The target is the TnpV protein from Eubacteriales.

Target sequence: MTNELPDEIMENGIHYTLVGDYYFPTCMLADRSPNGKWASLYERYLQEKHPNEYVRLIWADELSALLEAVQRECEERVEVLVREMAEAEGVNEALKENRQMEWVRRMEMICGRVEEVVREEIIG

Starting binder sequence: NFEDLSEEEIEEAIKRAIKIAKVLEKMMKEIDKLEEETGDPNDPKVKRAKKRLIKLAKENKDHFKIAAEYNQ

Predicted complex (target, then binder):
Amino acid sequence: MTNELPDEIMENGIHYTLVGDYYFPTCMLADRSPNGKWASLYERYLQEKHPNEYVRLIWADELSALLEAVQRECEERVEVLVREMAEAEGVNEALKENRQMEWVRRMEMICGRVEEVVREEIIG
Amino acid sequence: NFEDLSEEEIEEAIKRAIKIAKVLEKMMKEIDKLEEETGDPNDPKVKRAKKRLIKLAKENKDHFKIAAEYNQ
């Protein structure tokens, strides 16, 4: 059996990634690369707001490790917050099975709120 | 990645890292002074100095990495 669904789609300006038989907003998916969006965001933040710290991290050869830790911690934080908010708001598997478009809309809003929370936690 | 470097190349990288670290330290002090004098971190002179600081550090990233690995 060949899966004929595209791996990524865009709907109303939101990127979605196919995982198994279901599309998820791309923001919900873990990004484990050293060049992930949270690492990139934090690196830009350091360069713009804390250039001396940024340079000292390069100087000590500690920048890569710090950015990898930030990326991992943010991915874990996103996963926890999405799960918690989805449970609190009744955005669960039953809703996904019975009212898929409503599930997608609510998850999109949850992901947006989680992203703002996590961003505030690291660059405030 | 640095395992193929000759002893001479390692010594040159360490010397370069030390020299550049001293330059970076002086540039940081100059930036602190400029921010104090202008009272404005967005002053064009301050912004240019910060950009030069970051650029120099990035250009020498490999030298610092080698120095950290081989400077026992």
């Amino acid at each position: 059996m060949t899966n004929e669904l595209p791996d990524e789609i865009m709907e109303n300006g939101i990127h979605y990634t196919l995982v198994g038989d279901y599309y998820f907003p791309t923001c919900m998916l873990a990004d484990r690369s050293p060049n992930g969006k949270w690492a990139s965001l934090y690196e830009r933040y350091l360069q713009e707001k804390h250039p001396n710290e940024y340079v000292r991290l390069i100087w000590a050869d500690e920048l890569s490790a710090l950015l990898e830790a930030v990326q991992r911690e943010c991915e874990e934080r996103v996963e926890v917050l999405v799960r918690e908010m989805a449970e609190a708001e009744g955005v669960n598997e039953a809703l996904k099975e019975n009212r898929q478009m409503e599930w997608v809309r609510r998850m999109e809003m949850i992901c947006g709120r989680v992203e703002e929370v996590v961003r505030e936690e690291i660059i405030g | 990645n640095f395992e193929d470097l000759s002893e001479e190349e390692i010594e040159e990288a360490i010397k370069r890292a030390i020299k550049i670290a001293k330059v970076l330290e002086k540039m940081m002090k100059e930036i602190d002074k400029l921010e104090e004098e202008t009272g404005d971190p967005n002053d064009p002179k301050v912004k240019r100095a910060k950009k030069r600081l970051i650029k120099l550090a990035k250009e020498n990233k490999d030298h610092f990495k080698i120095a950290a690995e081989y400077n026992q």

The structures described here and every reported gain, loss or tie are computational estimates, not laboratory measurements.

The first candidate carried p.Ile31Ala, a mutation in the binder's first helix. With p.Ile31Ala in place, the binder was predicted to outbind the starting design, so the mutation was kept. The contacts at position 31 itself don't explain this: neither the isoleucine nor the smaller alanine had a steady contact with the target. What changed was next door, where the binder's Asp32 gained a hydrogen bond to the target's Asn52. Trimming a bulky side chain may have let its neighbor settle, though that is only an inference.

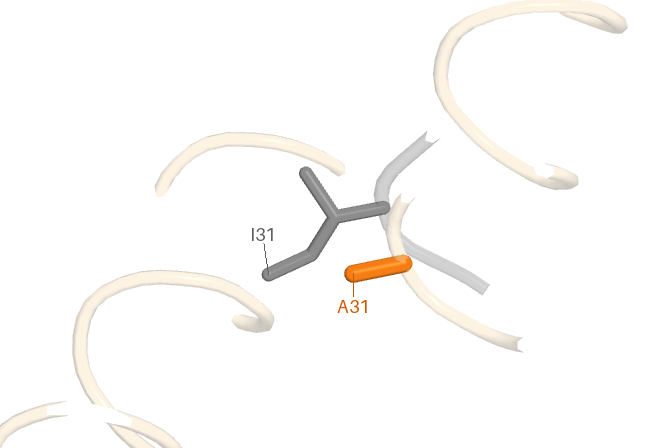
Close-up of p.Ile31Ala, with the old side chain in gray and the new one in orange; no target residue, which would be blue, is close enough to be drawn. Dashes in these pictures mark polar contacts in a single prediction; only those that persist from model to model count as bonds in the text.

The next candidate added p.Lys58Ala, in the second helix. The predicted interface for p.Lys58Ala was likely worse than that of the best design so far, and the lysine stayed. Lys58 had hydrogen-bonded to the target's Gln47 and lain against its Tyr54. The alanine could not be placed with confidence, so no contacts can be read for it. Alanine is short and has no polar group in its side chain, so it could not have replaced that hydrogen bond, which probably contributed to the loss.

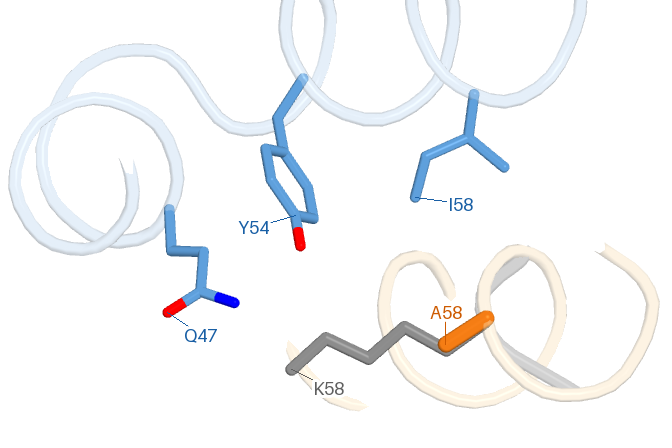
Close-up of p.Lys58Ala, with the target's Gln47, Tyr54 and Ile58.

Then came p.Met28Asn, in the middle of the first helix's contact surface. What p.Met28Asn did, basically, was reduce the predicted binding by a large margin, so it was dropped. Met28 had touched four target residues at once: Asn52, Val55, Arg56 and Trp59. The model gave no reliable position for the asparagine. A likely reason for the drop is that asparagine is shorter and polar, poorly equipped to replace methionine's long, nonpolar chain beside Val55 and Trp59.

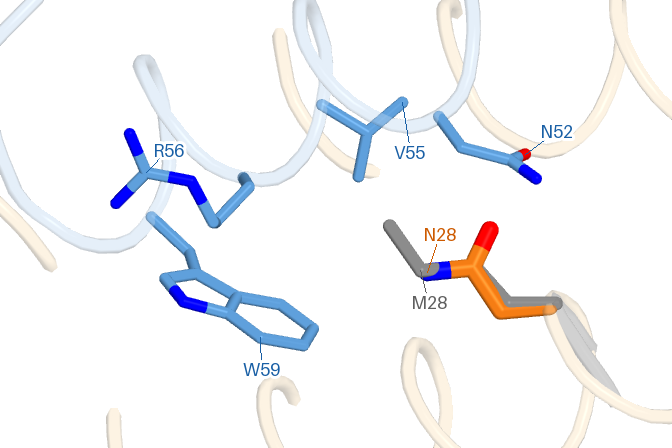
Close-up of p.Met28Asn, with the target's Asn52, Val55, Arg56 and Trp59.

Position 58 was tried again, this time with a large aromatic residue: p.Lys58Trp. With p.Lys58Trp in place, the binder was predicted to underperform the best design so far, which kept its lysine. The tryptophan did find partners. It hydrogen-bonded to the target's Tyr54 and packed against Ile58 and Leu63, but the lysine's hydrogen bond to Gln47 was gone. The new contacts apparently did not make up for what was lost, and the sheer bulk of tryptophan may have been hard to accommodate. A longer list of contacts is not always a better interface.

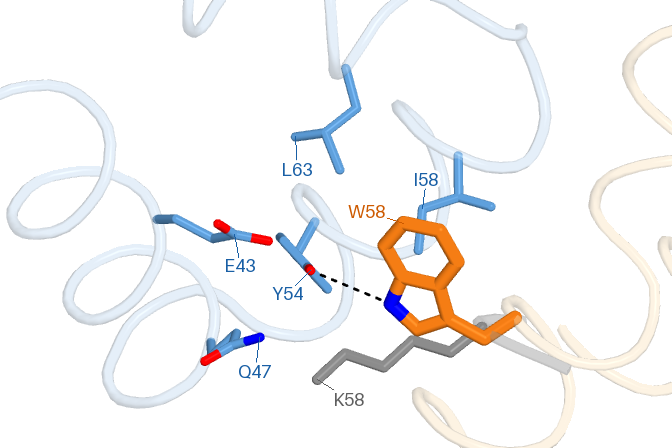
Close-up of p.Lys58Trp, with the target's Glu43, Gln47, Tyr54, Ile58 and Leu63.

Back in the first helix, the following candidate carried p.Glu25Gln, which removes a negative charge while barely changing the side chain's size. Its predicted interface was likely worse than that of the best design so far, so Glu25 remained. The contacts give no explanation: both the glutamate and the glutamine packed against the target's Trp59. The lost charge is the obvious chemical difference, but nothing in the modelled contacts shows how it mattered.

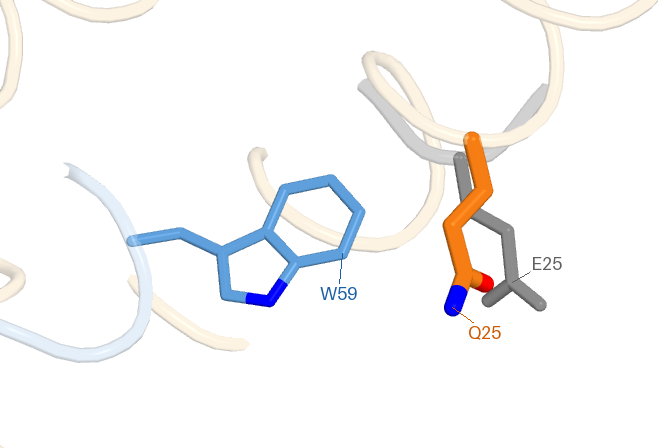
Close-up of p.Glu25Gln, with the target's Trp59.

The next mutation, p.Leu53Ile, rearranged a nonpolar side chain in the second helix without changing its number of atoms. What p.Leu53Ile did, basically, was cut the predicted binding severely, and it was not carried forward. In the best design so far, Leu53 made only light contact with the target's Asn52 and Val55. The isoleucine had no dependable modelled position. So small a set of contacts does not account for so large a drop, and the cause is best left open.

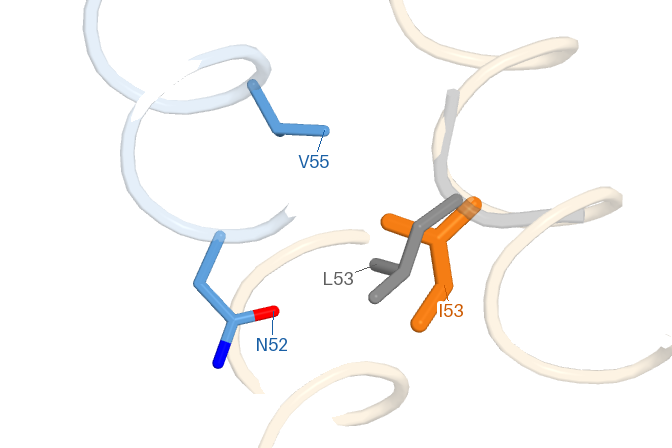
Close-up of p.Leu53Ile, with the target's Asn52 and Val55.

Further along the second helix, p.Phe64Tyr added a single hydroxyl group to an aromatic ring. With p.Phe64Tyr in place, the binder was predicted to fall far short of the best design so far, which kept its phenylalanine. Phe64 had packed against the target's Ile58 and Trp59, both largely nonpolar. The tyrosine could not be placed confidently. One plausible reading is that the extra polar group was unwelcome in such nonpolar surroundings.

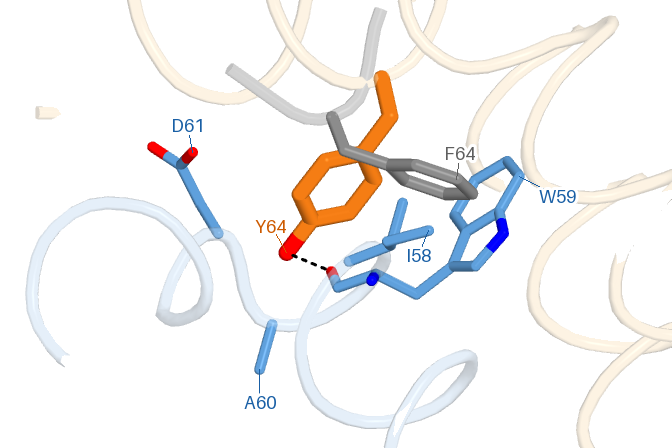
Close-up of p.Phe64Tyr, with the target's Ile58, Trp59, Ala60 and Asp61.

A gentler change followed at position 54, also in the second helix: p.Ile54Val, which shortens the side chain by one carbon. The predicted interface for p.Ile54Val was likely equal to that of the best design so far. With no gain to justify it, the mutation was not adopted. Both side chains packed against the same three target residues, Gln47, Pro51 and Tyr54. The result fits the chemistry, since valine is nonpolar and only slightly smaller than isoleucine.

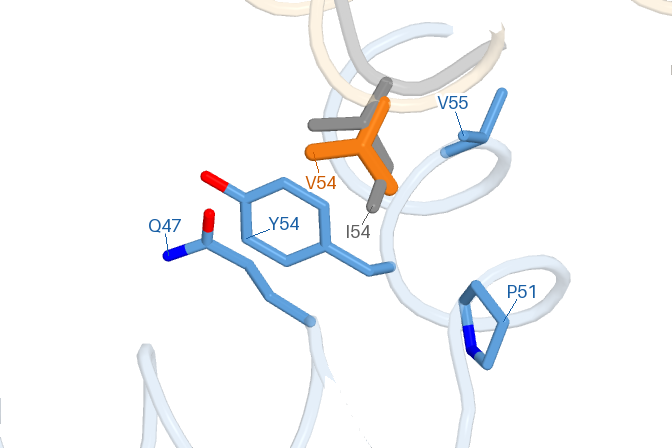
Close-up of p.Ile54Val, with the target's Gln47, Pro51, Tyr54 and Val55.

The candidate after that carried p.Lys61Arg, exchanging one positively charged residue of the second helix for another. What p.Lys61Arg did, basically, was boost the predicted binding, and it joined p.Ile31Ala in the best design so far. The lysine had packed against the target's Ile58. The arginine kept that contact and added a hydrogen bond to Ser64. Arginine's larger polar end group can form more hydrogen bonds than lysine's, which probably helped here.

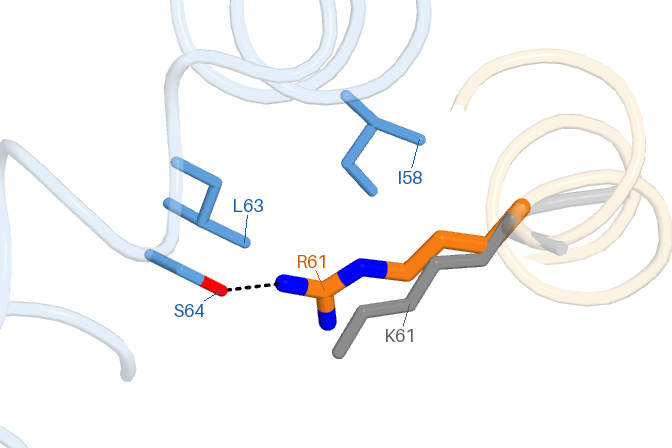
Close-up of p.Lys61Arg, with the target's Ile58, Leu63 and Ser64.

The same kind of exchange was then made near the start of the second helix's contact surface, with p.Lys50Arg. With p.Lys50Arg in place, the binder was predicted to outbind the best design so far, and this mutation too was carried forward. Lys50 had packed against the target's Pro51. Arg50 did the same while also hydrogen-bonding to Asn52, the residue already engaged by the binder's Asp32. The added hydrogen bond is the likeliest source of the gain.

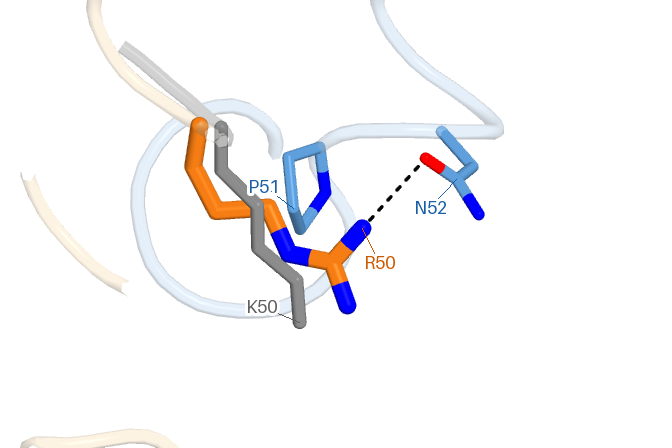
Close-up of p.Lys50Arg, with the target's Pro51 and Asn52.

Asp32 itself was mutated next, by p.Asp32Ser in the first helix. The predicted interface for p.Asp32Ser was likely far worse than that of the best design so far, so the aspartate was retained. Asp32 had hydrogen-bonded to the target's Asn52, whereas the serine made only faint contact with it. The hydrogen bond from the binder's Arg50 to the same asparagine disappeared as well. Serine is smaller and uncharged, and was probably a poor stand-in; the loss of both hydrogen bonds suggests that the two positions depend on each other.

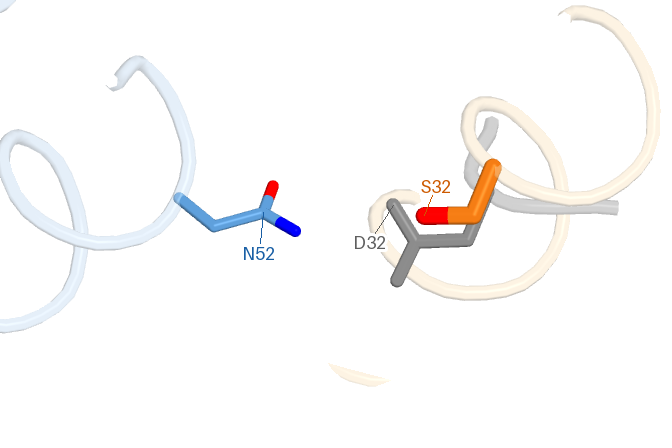
Close-up of p.Asp32Ser, with the target's Asn52.

Position 28 was then revisited with p.Met28Phe, which keeps the side chain nonpolar but makes it a rigid aromatic ring. What p.Met28Phe did, basically, was weaken the predicted binding drastically, and Met28 stayed. The methionine's contacts were still those with the target's Asn52, Val55, Arg56 and Trp59, while the phenylalanine had no trustworthy placement. Being nonpolar was evidently not enough. Methionine's flexible chain may fit among those four residues in a way a stiff ring cannot.

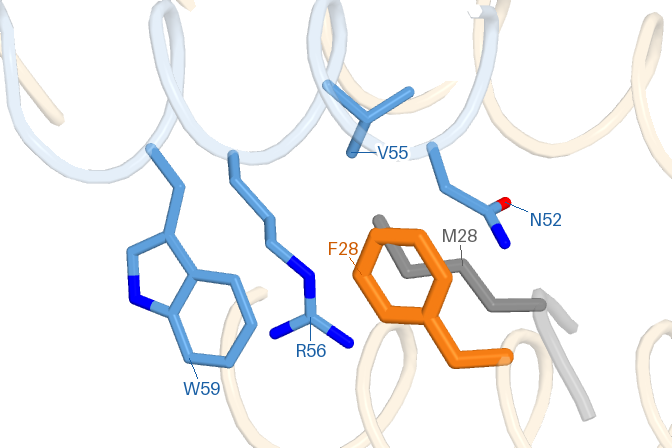
Close-up of p.Met28Phe, with the target's Asn52, Val55, Arg56 and Trp59.

Two mutations came together in the next candidate: p.Ala21Lys in the first helix and p.Lys58Leu in the second. With both in place, the binder was predicted to outbind the best design so far, and the pair was carried forward. At position 21, the lysine packed against the target's Trp59, as the alanine had. At position 58, the leucine gave up the hydrogen bond to Gln47 but packed against both Tyr54 and Ile58. Leucine's nonpolar, mid-sized chain may suit that spot, but since the mutations were never tested apart, neither can be given the credit.

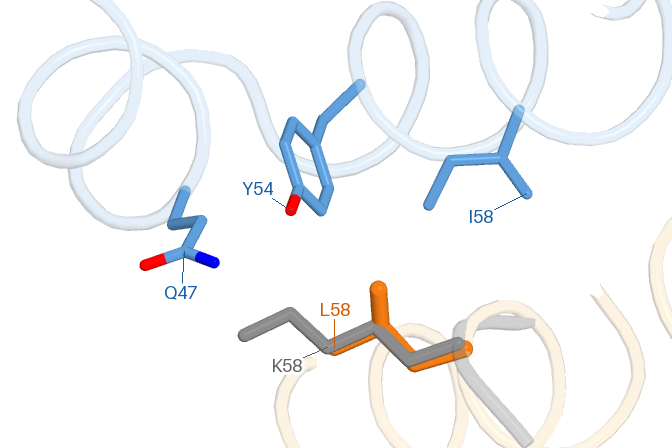
Close-up of p.Lys58Leu, with the target's Gln47, Tyr54 and Ile58.

Position 53 came up again with p.Leu53Thr, which puts a smaller, partly polar side chain in the second helix. The predicted interface for p.Leu53Thr was likely equal to that of the best design so far, so the leucine was left in place. Leu53 had packed against the target's Val55, and the threonine only grazed it. This contact therefore seems to carry little weight. That makes the steep drop with p.Leu53Ile harder to explain, although that mutation was tried in an earlier version of the binder.

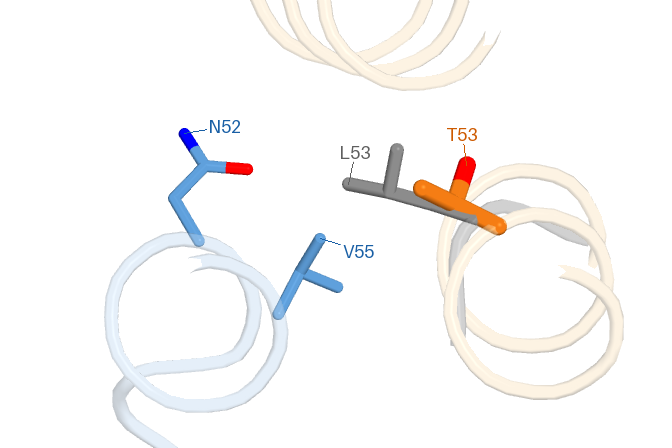
Close-up of p.Leu53Thr, with the target's Asn52 and Val55.

Another pair followed, both in the first helix: p.Leu24Ala and p.Met28Gln. What the pair did, basically, was reduce the predicted binding by a wide margin, and neither mutation was kept. Leu24 had packed against the target's Val55 and Trp59; the alanine reached only Trp59. Gln28 hydrogen-bonded to Asn52 and packed against it, but lost Met28's contacts with Val55, Arg56 and Trp59. Less nonpolar contact probably hurt, though the share owed to each mutation is unknown.

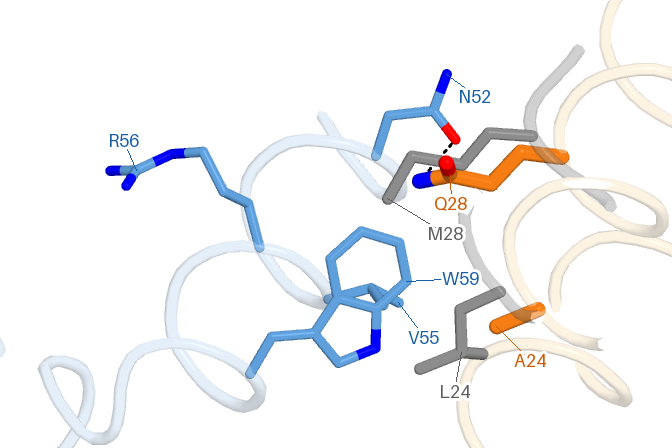
Close-up of p.Leu24Ala and p.Met28Gln, with the target's Asn52, Val55, Arg56 and Trp59.

The last candidate repeated p.Glu25Gln, now in a binder that also had Arg50, Arg61, Lys21 and Leu58. With p.Glu25Gln in place, the binder was predicted to match the best design so far, and the glutamate stayed. Once more, both side chains packed against the target's Trp59. The earlier loss had thus become a tie, perhaps because the surrounding binder had changed, but the contacts do not say which change was responsible.

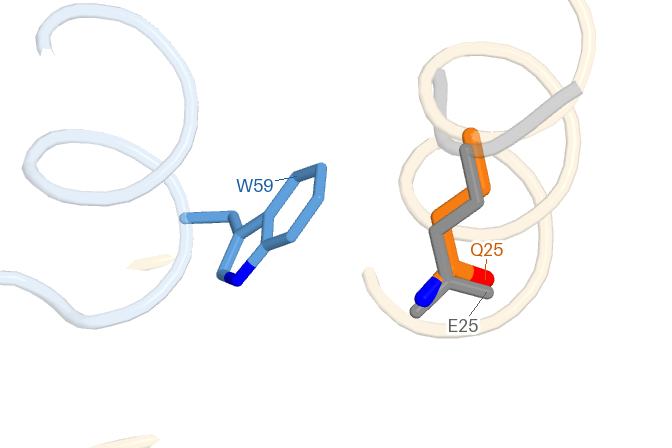
Close-up of p.Glu25Gln in the later version of the binder, with the target's Trp59.

The overall best was therefore the design carrying p.Ile31Ala, p.Lys61Arg, p.Lys50Arg, p.Ala21Lys and p.Lys58Leu, which was predicted to be far better than the starting design.

Final binder sequence: NFEDLSEEEIEEAIKRAIKIKKVLEKMMKEADKLEEETGDPNDPKVKRARKRLIKLALENRDHFKIAAEYNQ

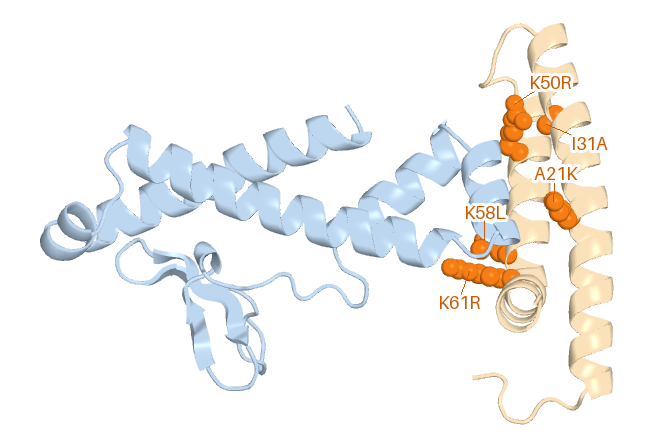
The whole final complex, with the target in pale blue, the binder in pale orange and the side chains that differ from the starting design shown as orange spheres.

Taken together, the predictions favor a binder that lays two helices against the target's stretch from Gln47 to Ser64, with a nonpolar center and polar contacts around it. In the first helix, position 28 was the most demanding: it favored methionine, long, flexible and nonpolar, against Val55, Arg56 and Trp59. Asparagine and phenylalanine each did far worse there, as did glutamine when paired with the change at Leu24. Leucine at 24 looks worth keeping for its contacts with Val55 and Trp59, but it was never tested alone. Position 32 favored aspartate, facing Asn52.

In the second helix, position 64 favored phenylalanine against Ile58 and Trp59, without tyrosine's hydroxyl. Positions 50 and 61 favored arginine, which kept lysine's packing and added hydrogen bonds to Asn52 and Ser64. Position 54 needed a branched nonpolar side chain, with isoleucine and valine about equal. At position 58, alanine and tryptophan both lost to lysine, while leucine appeared in a better design only alongside Lys21, so its own value remains uncertain.

Two positions call for caution. At 53, isoleucine was far worse but threonine made no clear difference, so no simple rule covers both. At 25, glutamate was never beaten, yet its advantage over glutamine vanished in the later binder. What the predictions most clearly advise against is putting polar or rigid side chains in place of Met28, adding a polar group to Phe64, or giving up the aspartate that meets Asn52.